Changes to a minibinder against a DUF1090 domain-containing protein

The starting design is a 64-residue helical minibinder, and its target is a DUF1090 domain-containing protein from Pseudomonadota. All structures and outcomes here are computed rather than measured, and real binding may differ.

Target sequence: MKLAFKALLLVSLASPLYCAAQSKGCDAKRSSIEQEIAYARAHGNANRVDGLETALARLNANCTDESLKSEAQRKVAAAQKKLDERQHDLQKAKSEGKSAKKIAERQHKVDEAHADLERAQTEANE

Starting binder sequence: QSSKELFLEGIKKGKPKAPLYAYKAENNLTLNQMIDDFEDDGVDEETLEKIKKVYIKEFGKDNQ

The predicted pose of the binder on its target:
């Protein structure tokens, strides 16, 4: 394969589904931020460029495979703690006989914390 | 100094936009996640409203 598309023919025919599993590593994060910077510059959004360049500089200075794994593990632990706190708040509201509206508000916070935990767990397995 | 702390300082100093973009880019937060984190830190309601307003102005309602 001559090929600017070194993987084009093989990937698209043999195993196209699994080849879409993109790395969430430092290089993927850099590429995403760089694309956002290019967009912000094209639209003259100086505040967005400044903020994204700050984020990119911090990523370049601090991101390693080890730091990503450690951060992902800390995010899972923090999300679990928040879910436990929201579950406690819900049970306390029920035991104190709070209104149906207040109980529904606490249930919503539990549901959000659960979704955040699932997202953190998915990111940690990448 | 974390991007979260810089954004909060930007809110207080009236220059929140650049720090907001940095904070969101580093953490990929929705508005609801961002407000929850600041509420858990004990940030007062007036400051939370400023955070909501600038987020919505810069990103709209993109927490979906």

The binder meets a mostly helical site through its second and third helices. On helix 2, K17 and A18 rest against target N47, Y21 covers target N47, R48 and G51 and hydrogen-bonds to N45, and A22 faces target G51 and T54. Binder E26 touches target A55 and pairs with R58, which also takes a backbone hydrogen bond from binder Q1. On helix 3, Q33 hydrogen-bonds to target D116, while D36 and D40 form salt bridges with target R86 and K82, respectively. This design is the first incumbent, the best so far, on which each change is made.

1. In the A18G variant, the binder's predicted hold on the target is much weaker. Alanine on helix 2 rests against target N47, whereas glycine only grazes N47 and G51. The distant salt bridge from binder D36 to target R86 also disappears. Losing the methyl group probably loosens the fit, and glycine may also destabilize the helix.

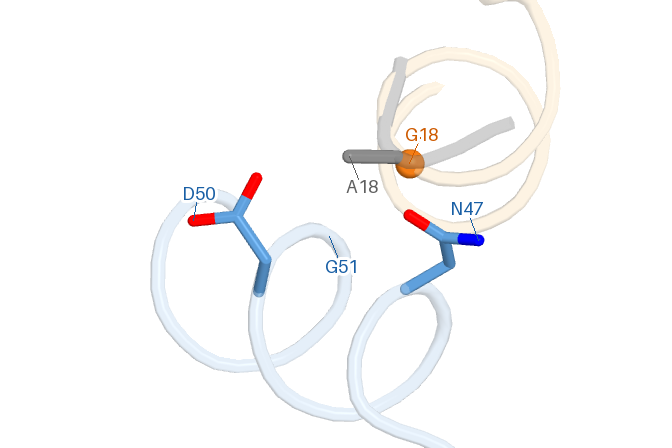
A18G beside target N47, D50 and G51, with the old side chain in gray, the new one in orange and target residues in blue. Dashes in these pictures mark polar contacts in a single prediction; the text goes by what most predictions agree on, which may be fewer bonds.

2. If A18S were made, binding would probably be about the same. Serine keeps the contact with target N47 and hydrogen-bonds to D50 and the G51 backbone, while binder Y21 loses its bond to target N45. A small hydroxyl seems to fit without net gain, so the incumbent keeps alanine.

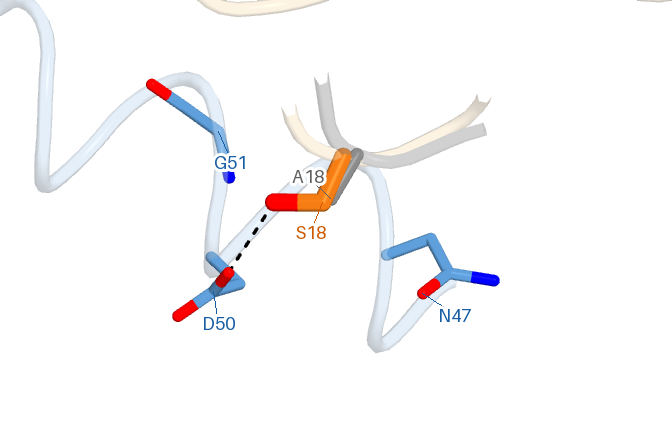
A18S with target N47, D50 and G51.

3. Binding is modelled for Y21P, which hurts it severely. The tyrosine lay across target N47, R48 and G51, and the variant cannot be placed reliably on the target. Proline removes the broad ring and tends to disrupt a helix, and either could be responsible.

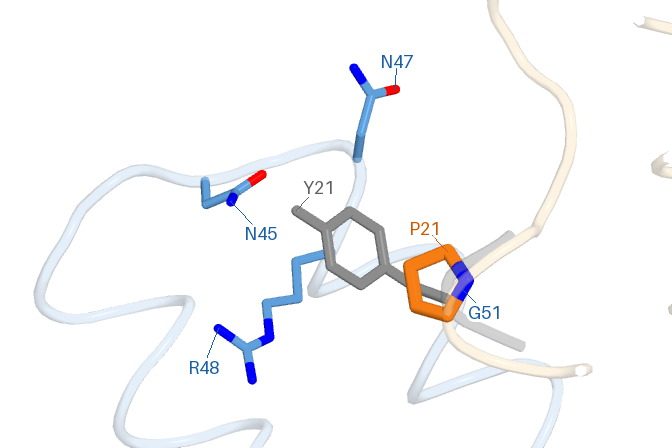
Y21P laid onto the incumbent's pose, with target N45, N47, R48 and G51.

4. Predicted affinity following A18N turns out far lower. Asparagine still touches target N47 and adds a hydrogen bond to D50, but binder A22 leaves target T54, binder Q1 loses R58, and binder D40 comes near the like-charged target E85. The larger side chain may shift the whole binder, at a cost that the new bond cannot repay.

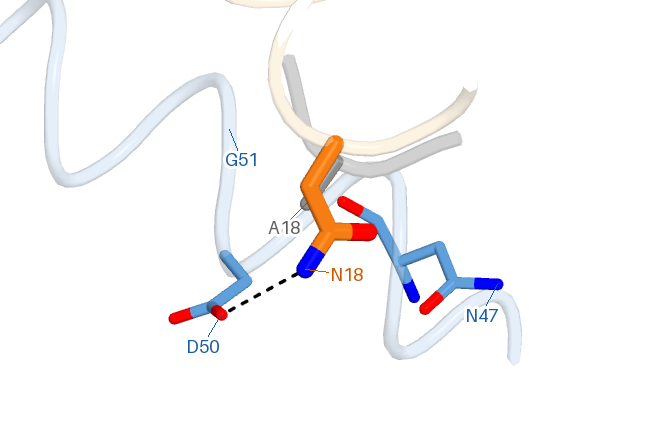
A18N with target N47, D50 and G51.

5. In the S2W variant, recognition of the target is predicted to be poorer. Serine in the binder's N-terminal loop only brushes target R58. Tryptophan lies against that arginine, but the backbone hydrogen bond from binder Q1 to R58 is lost, which suggests that the ring displaces a more useful arrangement.

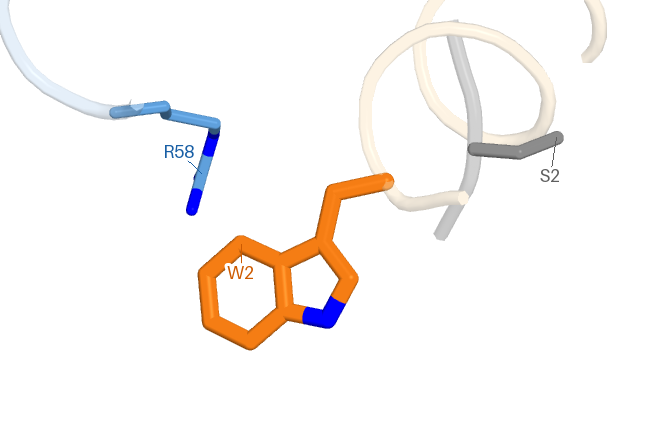
S2W with target R58.

6. Taken on its own, A18M appears to strongly disfavor binding in the model. Where alanine sat against target N47, the long methionine leaves the binder without a dependable placement. Together with glycine, serine and asparagine, this suggests a space that needs a side chain but admits only a small one.

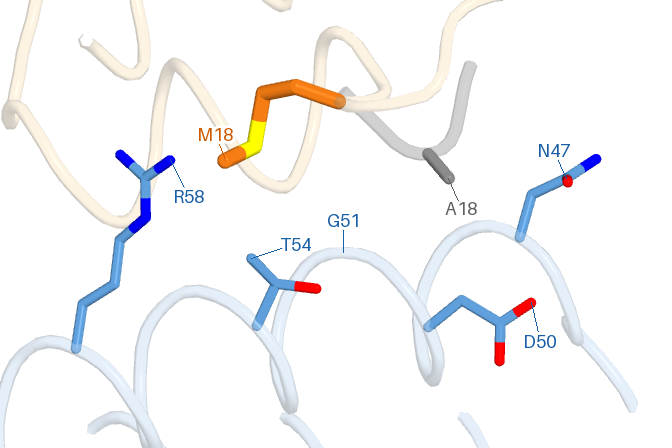
A18M laid onto the incumbent's pose, with target N47, D50, G51, T54 and R58.

7. In the S3K variant, the computed hold on the target is far weaker. Serine on helix 1 makes only glancing contact with target R58, yet with lysine no trustworthy complex emerges. Repulsion from the positive arginine is plausible, though the contacts cannot establish it.

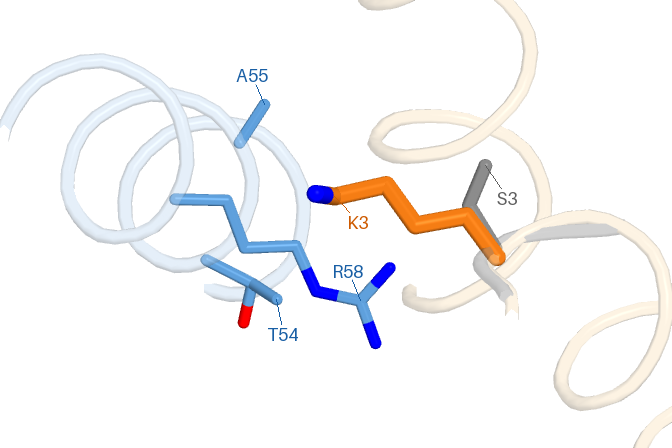
S3K laid onto the incumbent's pose, with target T54, A55 and R58.

8. If D36P were made, binding would probably be little affected. The helix 3 aspartate gives up its salt bridge with target R86, and proline makes no lasting contact. Binder E26 meanwhile trades its contact with target A55 for a backbone hydrogen bond to K29. The R86 bridge seems dispensable, and the incumbent stands.

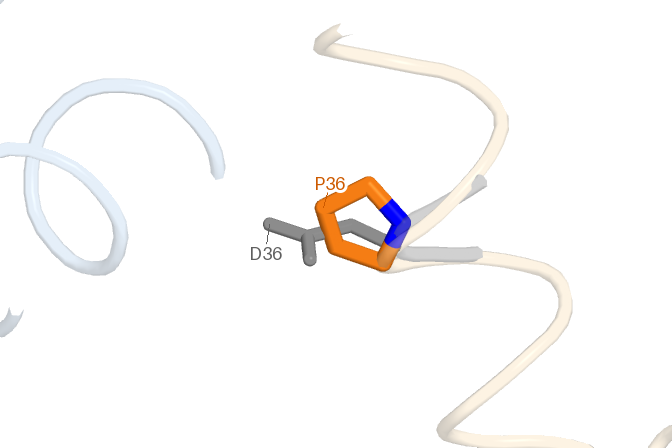
D36P, with the old binder laid onto the new pose and no target residue close enough to draw.

9. Binding is computed for D36E, which neither helps nor hurts it appreciably. The longer acid pairs with target K82 instead of R86, but also approaches the negative target residues E112 and D116. Attraction and repulsion may cancel, and the change is not kept.

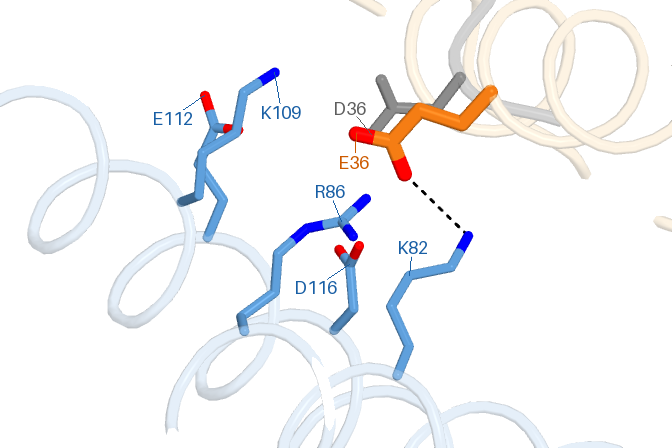
D36E with target K82, R86, E112 and D116.

10. Modelled affinity following E26I turns out essentially unchanged. Isoleucine on helix 2 loses the salt bridge to target R58 but lies against both A55 and R58. Elsewhere, binder N28 gains hydrogen bonds to target K75 and E123. These contacts may offset the lost charge pair, and the incumbent keeps glutamate.

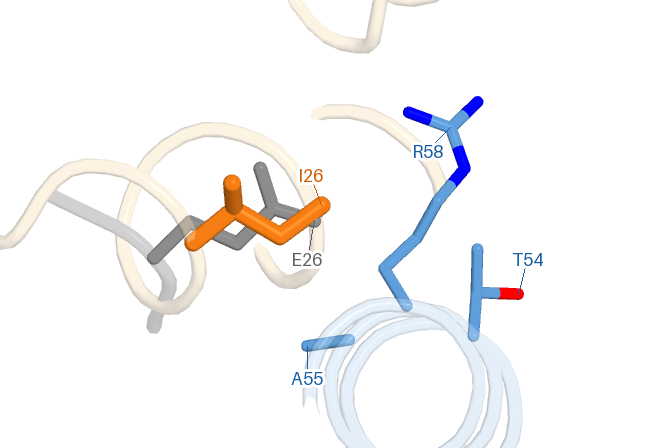
E26I with target T54, A55 and R58.

11. In the Y55F variant, predicted recognition of the target is intact. Neither ring at this helix 4 position stays in contact with the target, so removing the hydroxyl plausibly matters little. Binder Y21 again loses its hydrogen bond to target N45 with no evident cost. The change is set aside.

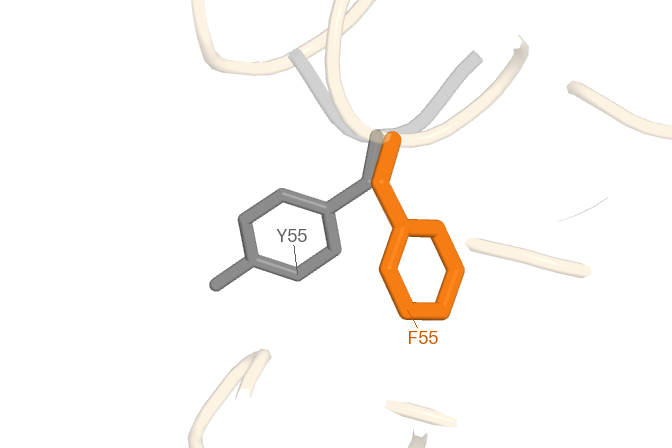
Y55F, with no target residue close enough to draw.

12. Taken on its own, D36F appears to favor binding in the prediction. In place of the salt bridge to target R86, phenylalanine settles against A78, K81, K82 and E85, where the hydrocarbon stems of the charged residues probably offer a nonpolar surface. Binder D40 gains a salt bridge with target K81, and binder E26 and N28 gain backbone hydrogen bonds to target K29 and K75. The Y21 bond to target N45 goes. This design becomes the incumbent, and F36 is carried forward.

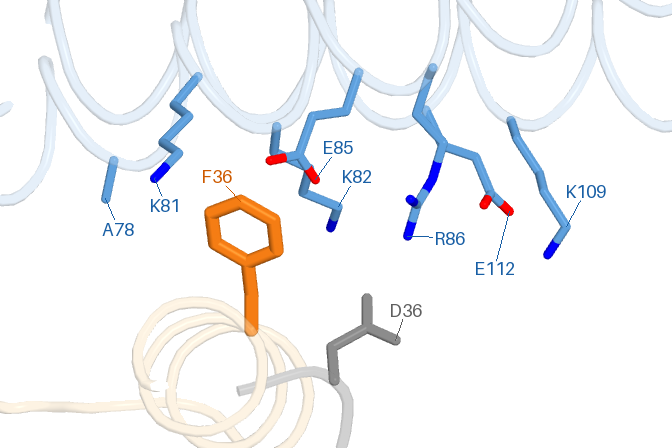
D36F with target A78, K81, K82, E85 and R86.

13. In the E26L variant, the expected hold on the target matches that of the new incumbent. Leucine keeps the backbone hydrogen bond to target K29 and the contacts with A55 and R58, losing only the salt bridge. As with isoleucine, the charge seems optional when the side chain covers the same surface. Glutamate stays.

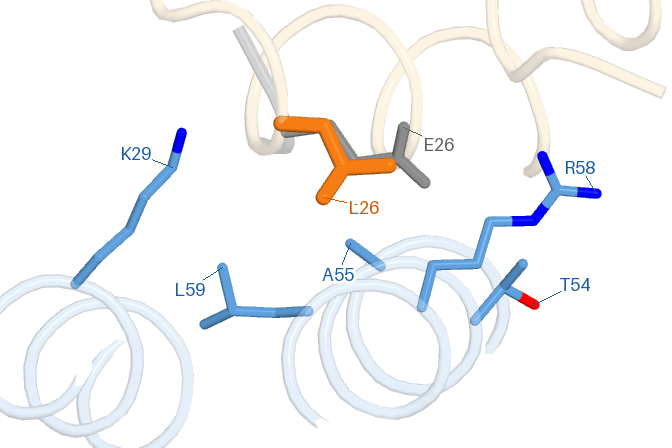
E26L with target K29, A55 and R58.

14. If F36W were made, binding would probably stay at about the same level. The larger ring keeps target K82 but exchanges A78, K81 and E85 for A79 and D116. Binder N32 gains a hydrogen bond to target D116, and binder E39 pairs with K82. The patch seems to accommodate either ring, and phenylalanine remains.

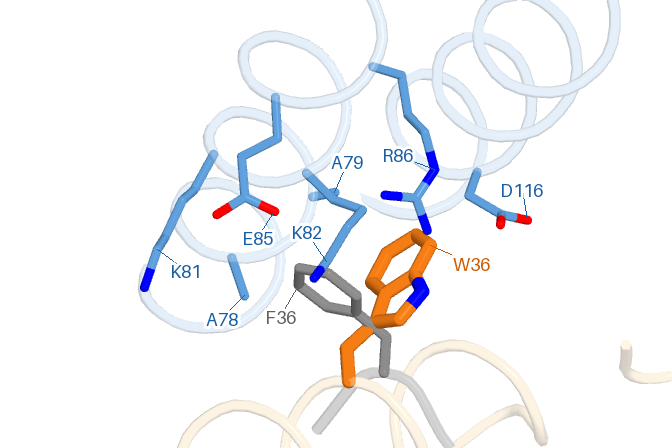
F36W with target A78, A79, K81, K82, E85 and D116.

15. Binding is modelled for F36L, which makes no clear difference. Leucine retains target A78 and K82 but not K81 or E85. Binder N32 and E39 gain the same contacts as with tryptophan, binder Q33 meets target K75, and binder D40 moves away from the like-charged E85. Nonpolar bulk, aromatic or not, appears to be what counts. The incumbent is unchanged.

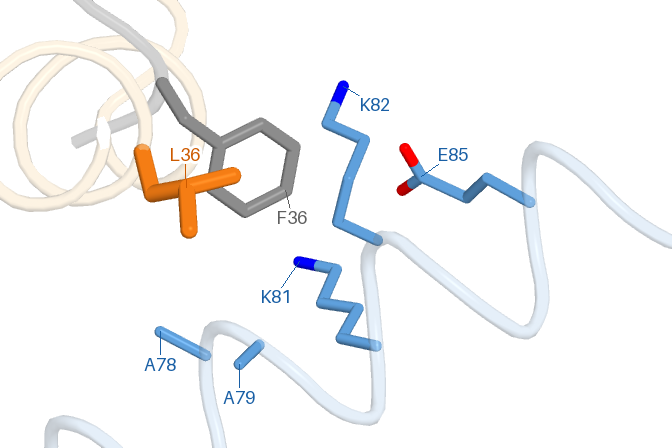
F36L with target A78, K81, K82 and E85.

16. Predicted affinity following A22R turns out much lower. Alanine on helix 2 fits against target G51 and T54, and with arginine the binder finds no convincing position. The helices probably approach too closely here for a long side chain, and nearby target R58 may repel its charge.

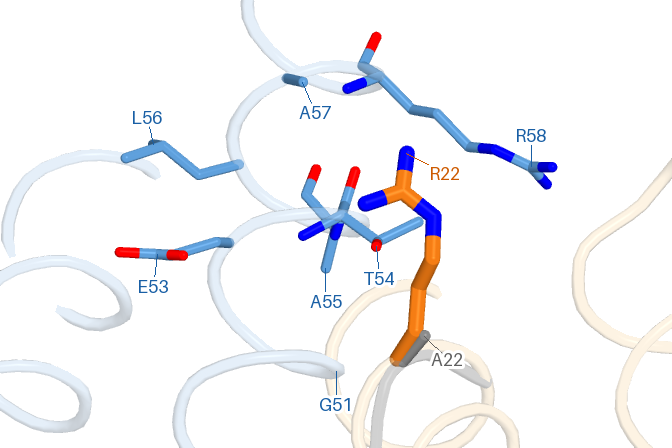
A22R laid onto the incumbent's pose, with target G51, T54, A55 and R58.

17. In the Y21G variant, computed recognition of the target is far poorer. Glycine removes the ring that covers target N47, R48 and G51, and the binder's placement becomes uncertain. The ring probably anchors helix 2, although glycine, like proline, could also act by weakening the helix.

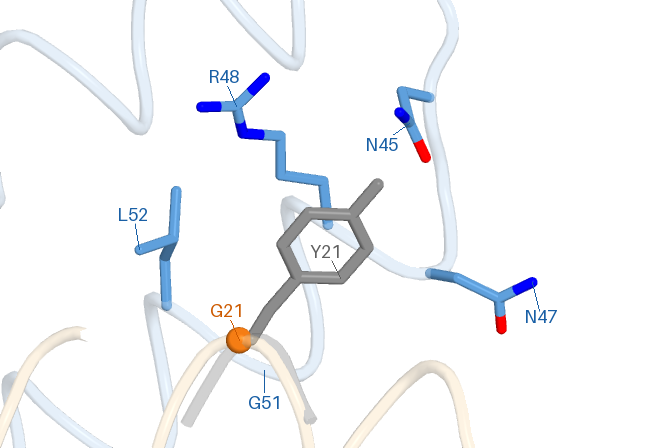
Y21G laid onto the incumbent's pose, with target N45, N47, R48 and G51.

18. Taken on its own, N27H is predicted to favor binding. Asparagine at the end of helix 2 offers a backbone hydrogen bond to target K75. Histidine keeps it and also lies against and hydrogen-bonds to target E71, a fitting partner for its ring, which may explain the gain. Binder N32 and Q33 pick up target D116 and K75, while binder E26 leaves A55. This design becomes the incumbent.

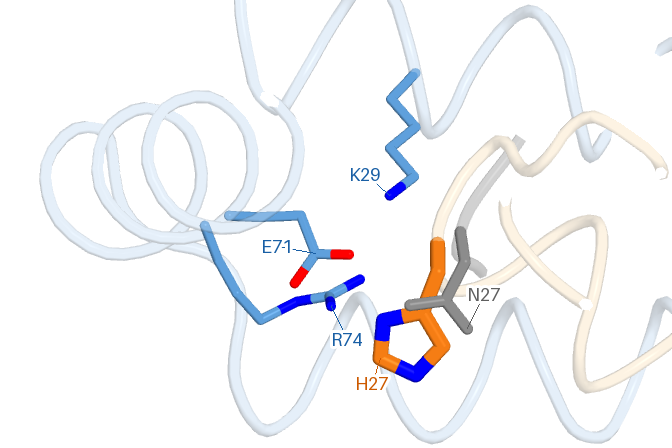
N27H with target K29, E71 and R74.

The best design overall is D36F+N27H, with a confidently modelled interface and much better predicted binding than the start.

Final binder sequence: QSSKELFLEGIKKGKPKAPLYAYKAEHNLTLNQMIFDFEDDGVDEETLEKIKKVYIKEFGKDNQ

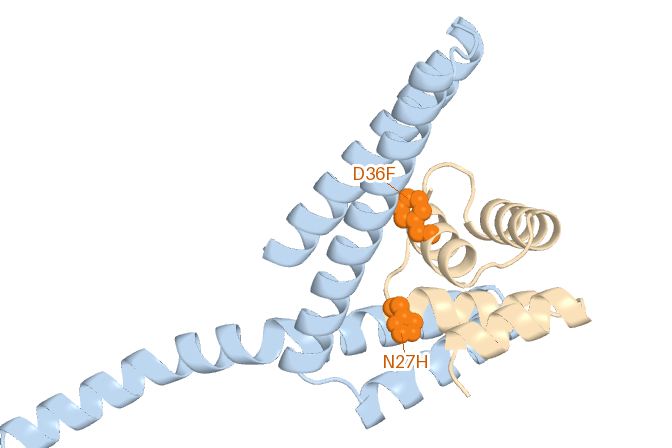
The whole final complex, with the target in pale blue, the binder in pale orange and the side chains that differ from the start as orange spheres.

For this target, the predictions favor a close fit of binder helix 2 against the surface from target N47 to T54. That means alanine or serine at binder position 18, alanine at 22, and tyrosine at 21, whose packing seems to matter more than its hydrogen bond. At the end of that helix, they favor histidine at 27, facing target E71.

On helix 3, they favor a sizeable nonpolar residue at binder position 36 against target K82, with phenylalanine, tryptophan and leucine performing alike. Binder D37, E39 and D40 surround it with salt bridges to target R74, K81, K82 and R86, though their individual worth is untested. Binder position 26 accepts glutamate, isoleucine or leucine.

The changes to avoid, according to the predictions, are glycine or anything larger than serine at binder position 18, glycine or proline at 21, arginine at 22, and tryptophan at 2 or lysine at 3 beside target R58.